The target is a DUF559 domain-containing protein from Intrasporangiaceae.

Target sequence: MLLAHPTWIASHHAALAVQDLPLFGVDLSVVDVAAAVRGCRIRQGLHMHVAAPGHLDQADRGSVRAVPVAAACVLTATRSGLEAGVVAMDAALRRHLTTREQLTEALALPGARFGVGLARGAIELADPQAESPGESRTRLLLSGAGFEVRSQVTITDDGGDIGRVDFLVGGRVVVEFDGLVKYDGANGKMELAREKVREDRLRSAGYAVVRLTWADLNHPDRVIAKVRRGLAAAA

Starting binder sequence: MSLDALMAAIQAQLFLQYPDISADEAAQKVVDAMVADGETPEKARRLVRRVRRRNRRRGGSDEDYRQGLHRALTRYFR

The two are predicted to dock like this:
């Protein structure tokens, strides 16, 4: 992507984007780059950083000119917060683009110092089982509220596997993030029918089922109340 | 590639990877980035439409479309 001009490489959330990693909670008006410069701002919306030792050399060996993925994740967490960091780290770990060791090593970057606590927290909370930003956000919300949360749990009944659920809370409440994208493809009608059958089987097996949308995640108290009602009902 | 084209390319990638931005809005940013690089609007729109048609033939979601646009943009600026 940025390979046509070797003087600059993408950094922070720009490095995530050019490497096809998900974003959330970042400032879309800001482009961060790293270069062999003293870090002067060239224009509004462009943040130029002094490249860390070896980052320019390492980028020349890749297909995308960006800081290493671990650096991109950590720097994004320091700039844009815990949620932004976890969304990126979940995806990066799931895709084997980085490791927890590499993420931890990136905490030592000079550019990370004024947010290292956020980045460290994101590393601790990162979980490669999350398959989308919505799942990452849901997990953070539920875990932050103190619920016992298991991810990607296969539920069975007398008839065999019902299916894999996003989250099982307290062993009794199935919580699923139902992004609108899931039903907007050409296969959406068939997928909706399968989800209804699966949901009915889960309820018949004694589970409460809570389905969440993007809008729900902006109202944590409502989500927590739904889950608590589910826990009470399944008791 | 000029600095303006570089910034526009990165901006397009930001929009492609942000889940609350519609796929069509992100696609427009891809067109804008190619135009900033000196490409004609007609040719830029043709690329975006080709990715959309290919995605629809496969039964792909909007997320699949975004990934196709990401690959196309990366290839264009290679």

All structures and binding effects described here come from computation, and none has been measured.

Round 1 mutates the binder's fourth helix. With E63→K/L73→D, predicted binding weakens sharply. Neither original residue makes steady contact with the target, yet the variant cannot be placed on it with confidence. A charge reversal or the replacement of a hydrophobic residue by an acid could disturb the binder's own fold, but this round cannot separate the two.

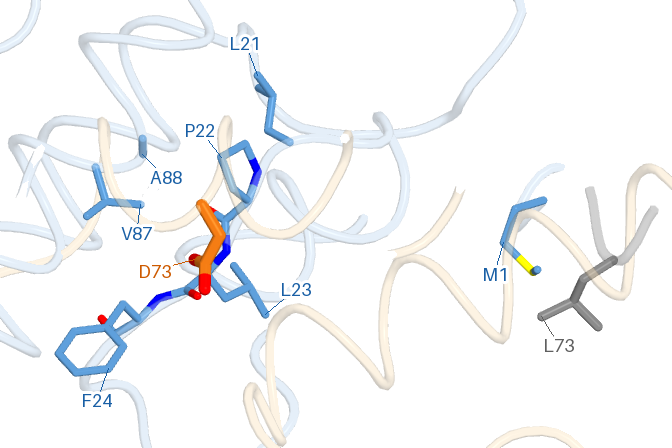
L73→D laid onto the earlier pose, with the old side chain in gray, the new one in orange and target residues, including L21, P22, L23 and F24, in blue. Dashes in these pictures mark polar contacts in a single prediction; some don't hold up in repeat predictions, and the text doesn't count them.

Round 2 returns to the starting design. If the binder takes on M1→W/L6→Y, its engagement with the target will likely be enhanced. In the first helix, Y6 keeps the leucine's contact with target W8 and also reaches V33, on a target strand. W1 only grazes target L2, L3 and A4, where the methionine had no steady contact. The larger aromatic side chains may cover more nonpolar surface, though neither can be credited alone. Binder Q17 loses a backbone hydrogen bond to target L23 and binder H70 stops resting on target D20, but the pair is carried forward as the best design so far.

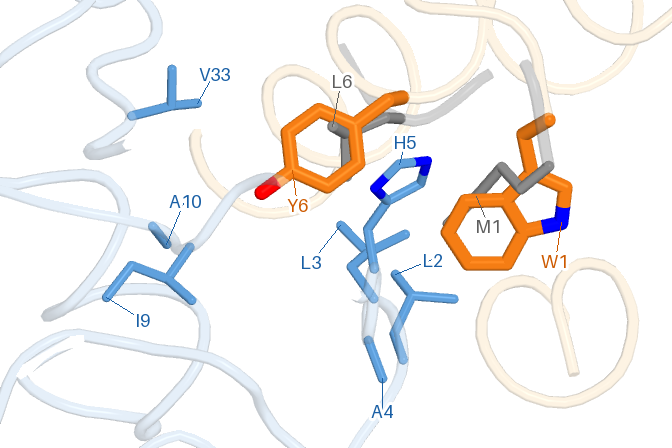
M1→W/L6→Y with target L2, L3, A4, I9, A10 and V33.

Round 3 moves to the end of the first helix. Summary for Q17→L: a predicted setback. The binder's glutamine lies against target A17 and hydrogen-bonds to the backbone of target A17 and L21. Leucine keeps the packing but has no polar group for those bonds, which probably accounts for the decline. Next door, binder Y18 also loses its hold on target G25 and V26.

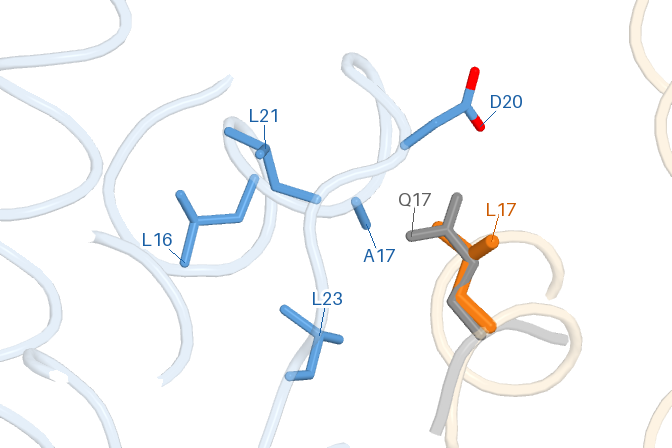
Q17→L with target A17, D20, L21 and L23.

In round 4, with L73→Q, the modelled association of the binder with the target seems to deteriorate badly. No reliable bound arrangement emerges, although L73 has no steady target contact to lose. Both polar replacements tried here have gone with a large decline, so the leucine may be needed to hold the binder's helices together.

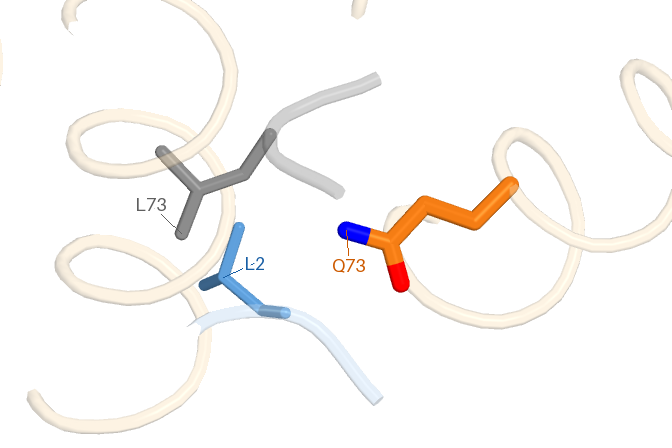
L73→Q laid onto the earlier pose, with target L2.

Round 5 makes two mutations in the first helix. All told, the M7→N/Q17→Y variant is predicted to bind far more weakly. Binder M7 normally rests on target G45 and L46, a patch that a short, polar asparagine should suit poorly, while tyrosine puts a bulky ring where Q17 bonds to the target backbone. The variant's placement is uncertain, and either mutation could be responsible.

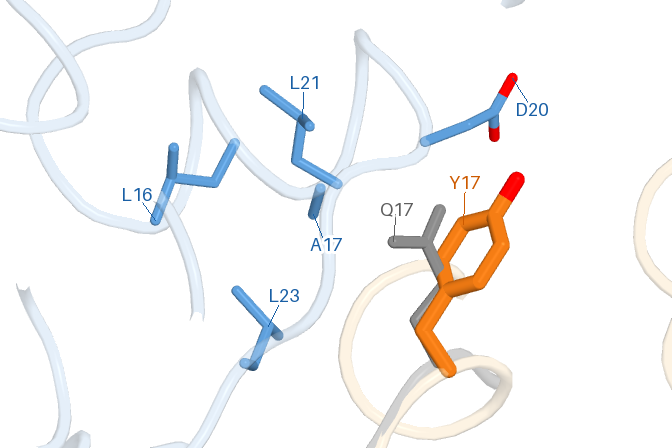
Q17→Y laid onto the earlier pose, with target A17, D20, L21 and L23.

In round 6, with Q17→W, expected binding weakens greatly. Again the binder has no dependable position on the target. This time the mutation stands alone, suggesting that a large, rigid ring cannot stand in for the slim amide that reaches the backbone of target A17 and L21.

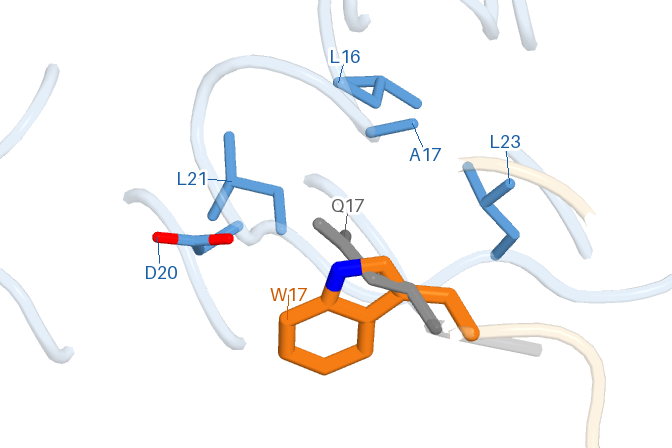
Q17→W with target L16, A17, D20, L21 and L23.

Round 7 enters the loop after the first helix. If the binder takes on Y18→F, its engagement with the target will likely be impaired. The tyrosine lies along target loop residues L23, F24, V26 and L28 and hydrogen-bonds to the backbone of G25. Phenylalanine lacks the hydroxyl and loses both that bond and the F24 contact, while binder M7 slips off target G45. The hydroxyl appears to anchor the ring in this loop.

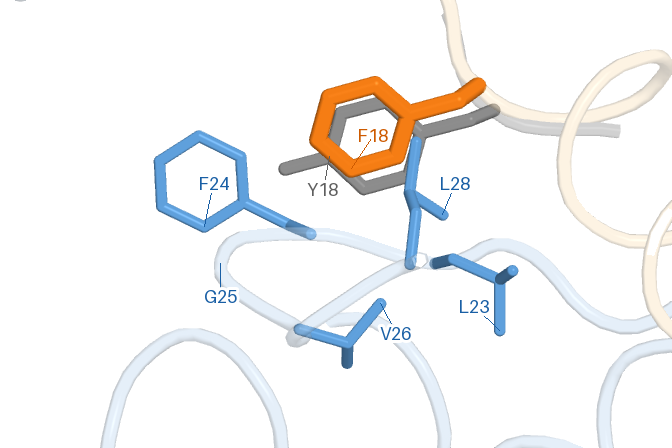
Y18→F with target L23, F24, G25, V26 and L28.

Round 8 enlarges a residue in the first helix. Summary for L14→F: a neutral change in predicted binding. Like the leucine, the ring touches target H13, A17 and L23, and it adds A14, L28 and V31. Binder P19 gains target P133, while binder Q13 loses target V18. The site seems to accept either hydrophobic side chain, but more contact brings no clear benefit, and L14 stays.

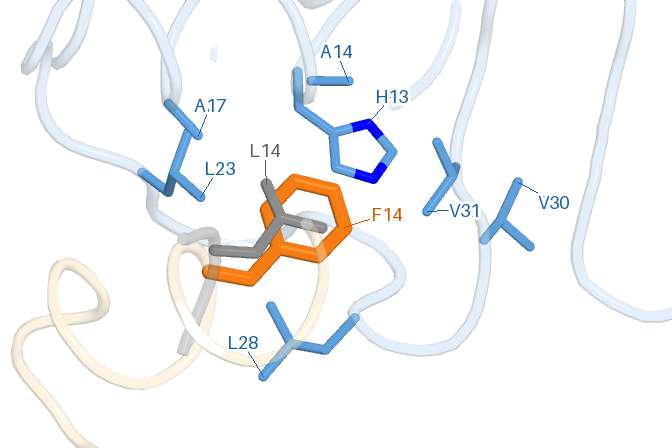
L14→F with target H13, A14, A17, L23, L28 and V31.

In round 9, with P19→M, the computed association seems to deteriorate severely. Binder P19 sits in the loop and leans on target W214, whereas the methionine variant yields no trustworthy complex. Proline's ring suits an aromatic face and also stiffens the backbone, so it may both supply a contact and hold the neighboring Y18 in place.

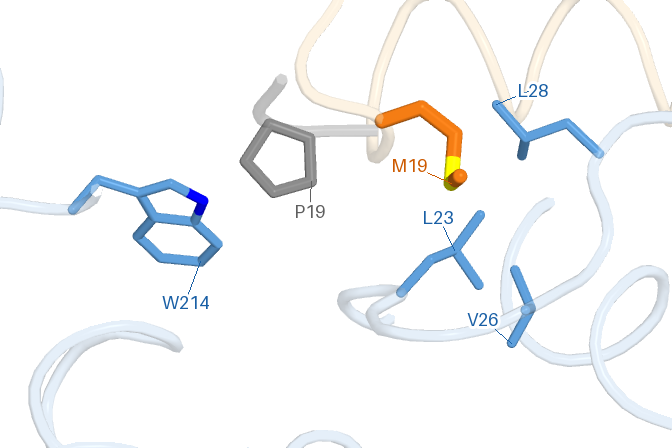
P19→M laid onto the earlier pose, with target L23, V26, L28 and W214.

Round 10 is back in the first helix. All told, the A9→I variant is predicted to bind more weakly. Neither alanine nor isoleucine touches the target consistently. Farther along the binder, Y18 loses its bond to target G25 and its contact with V26. Isoleucine favors helices less than alanine does, but the local contacts do not explain this distant effect.

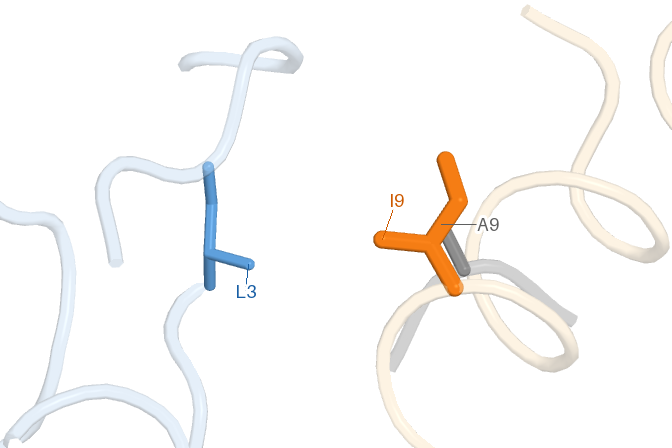
A9→I with target L3.

In round 11, with F15→M, predicted binding weakens by a wide margin. F15, in the binder's first helix, presses against target L28, and with methionine the bound position becomes uncertain. Both side chains are hydrophobic, so the flat, rigid shape of the ring may be what matters, either against L28 or within the binder.

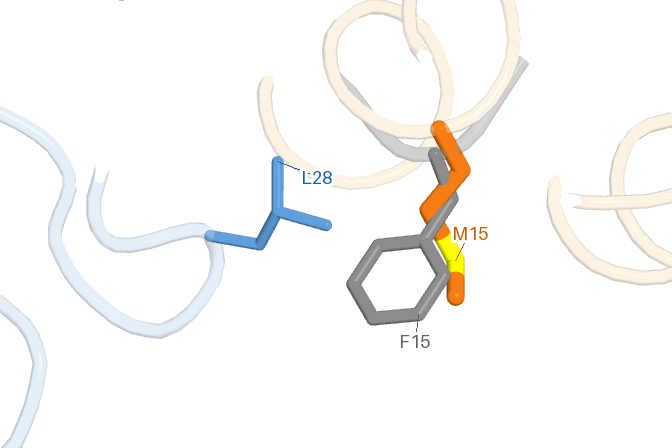
F15→M with target L28.

Round 12 turns to the end of the fourth helix. If the binder takes on F77→M, its engagement with the target will likely be greatly enhanced. The phenylalanine has no steady target contact, whereas methionine settles against V64 in a target loop, perhaps because its flexible chain can bend toward it. Elsewhere, binder Q17 regains its backbone hydrogen bond with target L23, binder P19 reaches target P133, and binder L14 trades target A17 for A14. M77 joins W1 and Y6 in the best design so far.

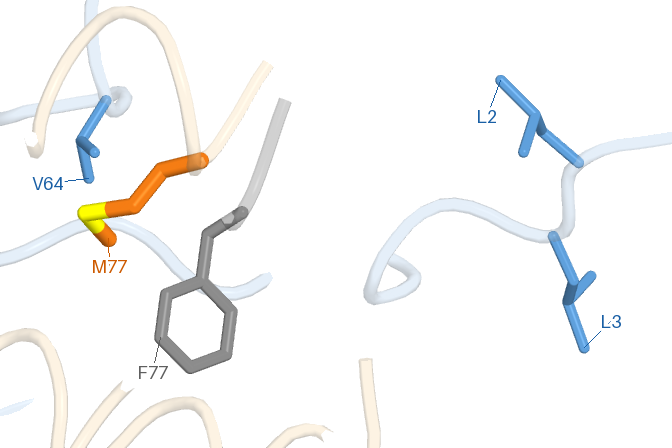
F77→M with target L2, L3 and V64.

Round 13 mutates the same position. Summary for M77→L: a large predicted setback. The contact with target V64 disappears, the backbone bond between binder Q17 and target L23 goes too, and binder L14 exchanges target A14 and L28 for A17. Since neither leucine nor phenylalanine holds on to V64, methionine's long, unbranched shape seems to count for more than hydrophobicity alone.

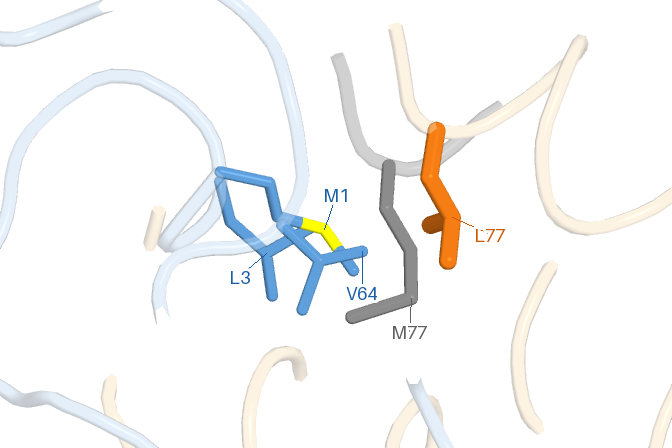
M77→L with target M1, L3 and V64.

Round 14 repeats an earlier mutation, now alongside M77. With Q17→L, the modelled association seems to deteriorate steeply. In this design the glutamine fits among target A17, D20, L21 and L23, hydrogen-bonding to D20 and, backbone to backbone, to L23. Leucine retains most of the packing but neither bond, and a new bond from binder Y6 to the backbone of target A10 does not compensate. The loss is larger than in round 3, possibly because Q17 is now more fully engaged.

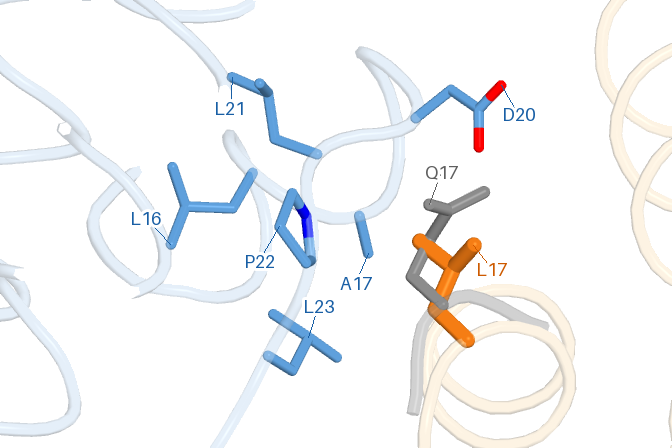
Q17→L with target A17, D20, L21, P22 and L23.

Round 15 pairs that position with the binder's last residue. All told, the Q17→D/R78→G variant is predicted to bind much more weakly. Aspartate merely brushes target A17. It is shorter than glutamine and brings a negative charge near target D20, which may repel it. Glycine gives up the arginine's hydrogen bond to the backbone of target G62 and hardly meets target M1. Both positions lose contacts, so the decline cannot be assigned to either.

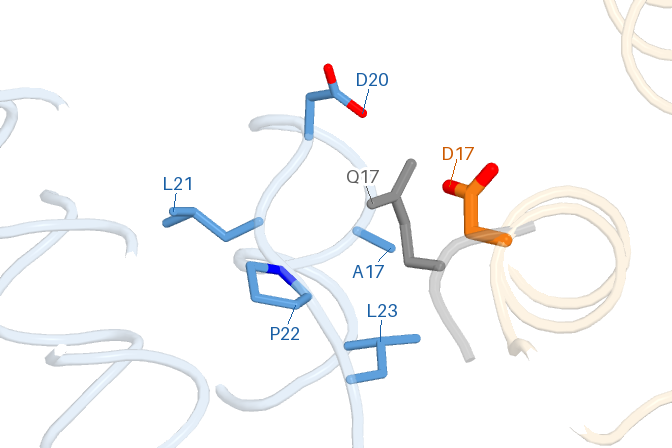
Q17→D with target A17, D20, L21, P22 and L23.

In round 16, with Y18→F, now tried alongside M77, computed binding weakens drastically. The ring keeps only target L28, losing L23, F24, V26 and the bond to G25. Binder Y6 picks up bonds to the backbone of target A10 and R65, but these do not offset the loss. As in round 7, the hydroxyl seems necessary to seat the ring.

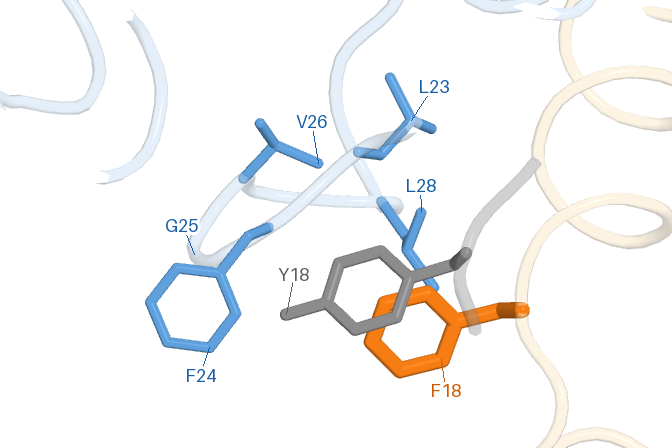
Y18→F with target L23, F24, G25, V26 and L28.

Round 17 mutates the first helix. If the binder takes on Q13→Y, its engagement with the target will likely be enhanced. Tyrosine lies on the same residues of a target helix as the glutamine, A17 and V18, while binder L14 loses target A14. The contacts alone do not explain the gain, though a broad ring may cover these small nonpolar side chains better than an amide does. Y13 is kept.

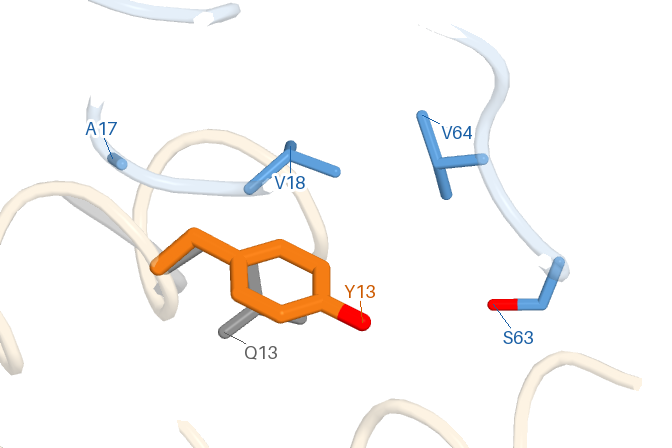
Q13→Y with target A17, V18, S63 and V64.

The best design overall carries M1→W/L6→Y/Q13→Y/F77→M. It is predicted to bind far better than the starting design, and its modelled interface is confident.

Final binder sequence: WSLDAYMAAIQAYLFLQYPDISADEAAQKVVDAMVADGETPEKARRLVRRVRRRNRRRGGSDEDYRQGLHRALTRYMR

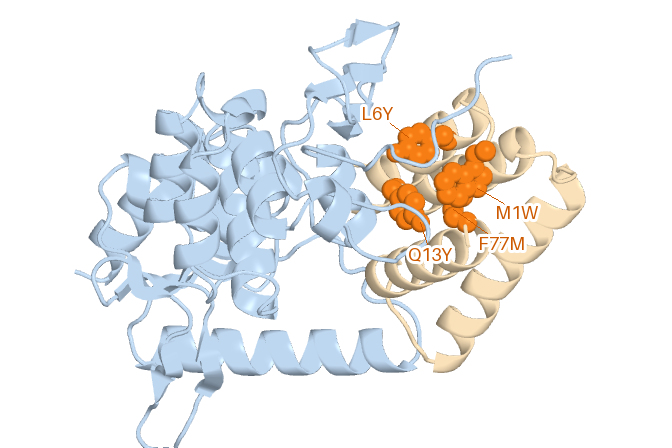
The whole final complex, with the target in pale blue, the binder in pale orange and the side chains that differ from the start as orange spheres.

The predictions favor a binder whose first helix presents a largely hydrophobic face to this target. Binder Y6 covers target A4, W8 and V33, and was favored together with W1. Binder M7 and I10 lie around target V31, and Y13 covers target A17 and V18. Binder position 14 takes leucine or phenylalanine about equally well, while position 15 prefers phenylalanine to methionine against target L28. From the fourth helix, binder H70 bonds to the backbone of target A17 and V18, and position 77 does best with a flexible methionine that reaches target V64.

The target loop from D20 to L28 appears to want precise hydrogen bonds as well as packing. The predictions favor glutamine at binder position 17, bonding to target D20, L21 and L23, and tyrosine at 18, reaching target G25. They also favor the proline that follows, set against target P133 and W214.

The changes they disfavor include leucine or a bulky ring at binder position 17, removal of the Y18 hydroxyl, methionine for P19 and leucine for M77. Positions without steady target contact also need care, since isoleucine for binder A9 and a polar residue for binder L73 both lower predicted binding.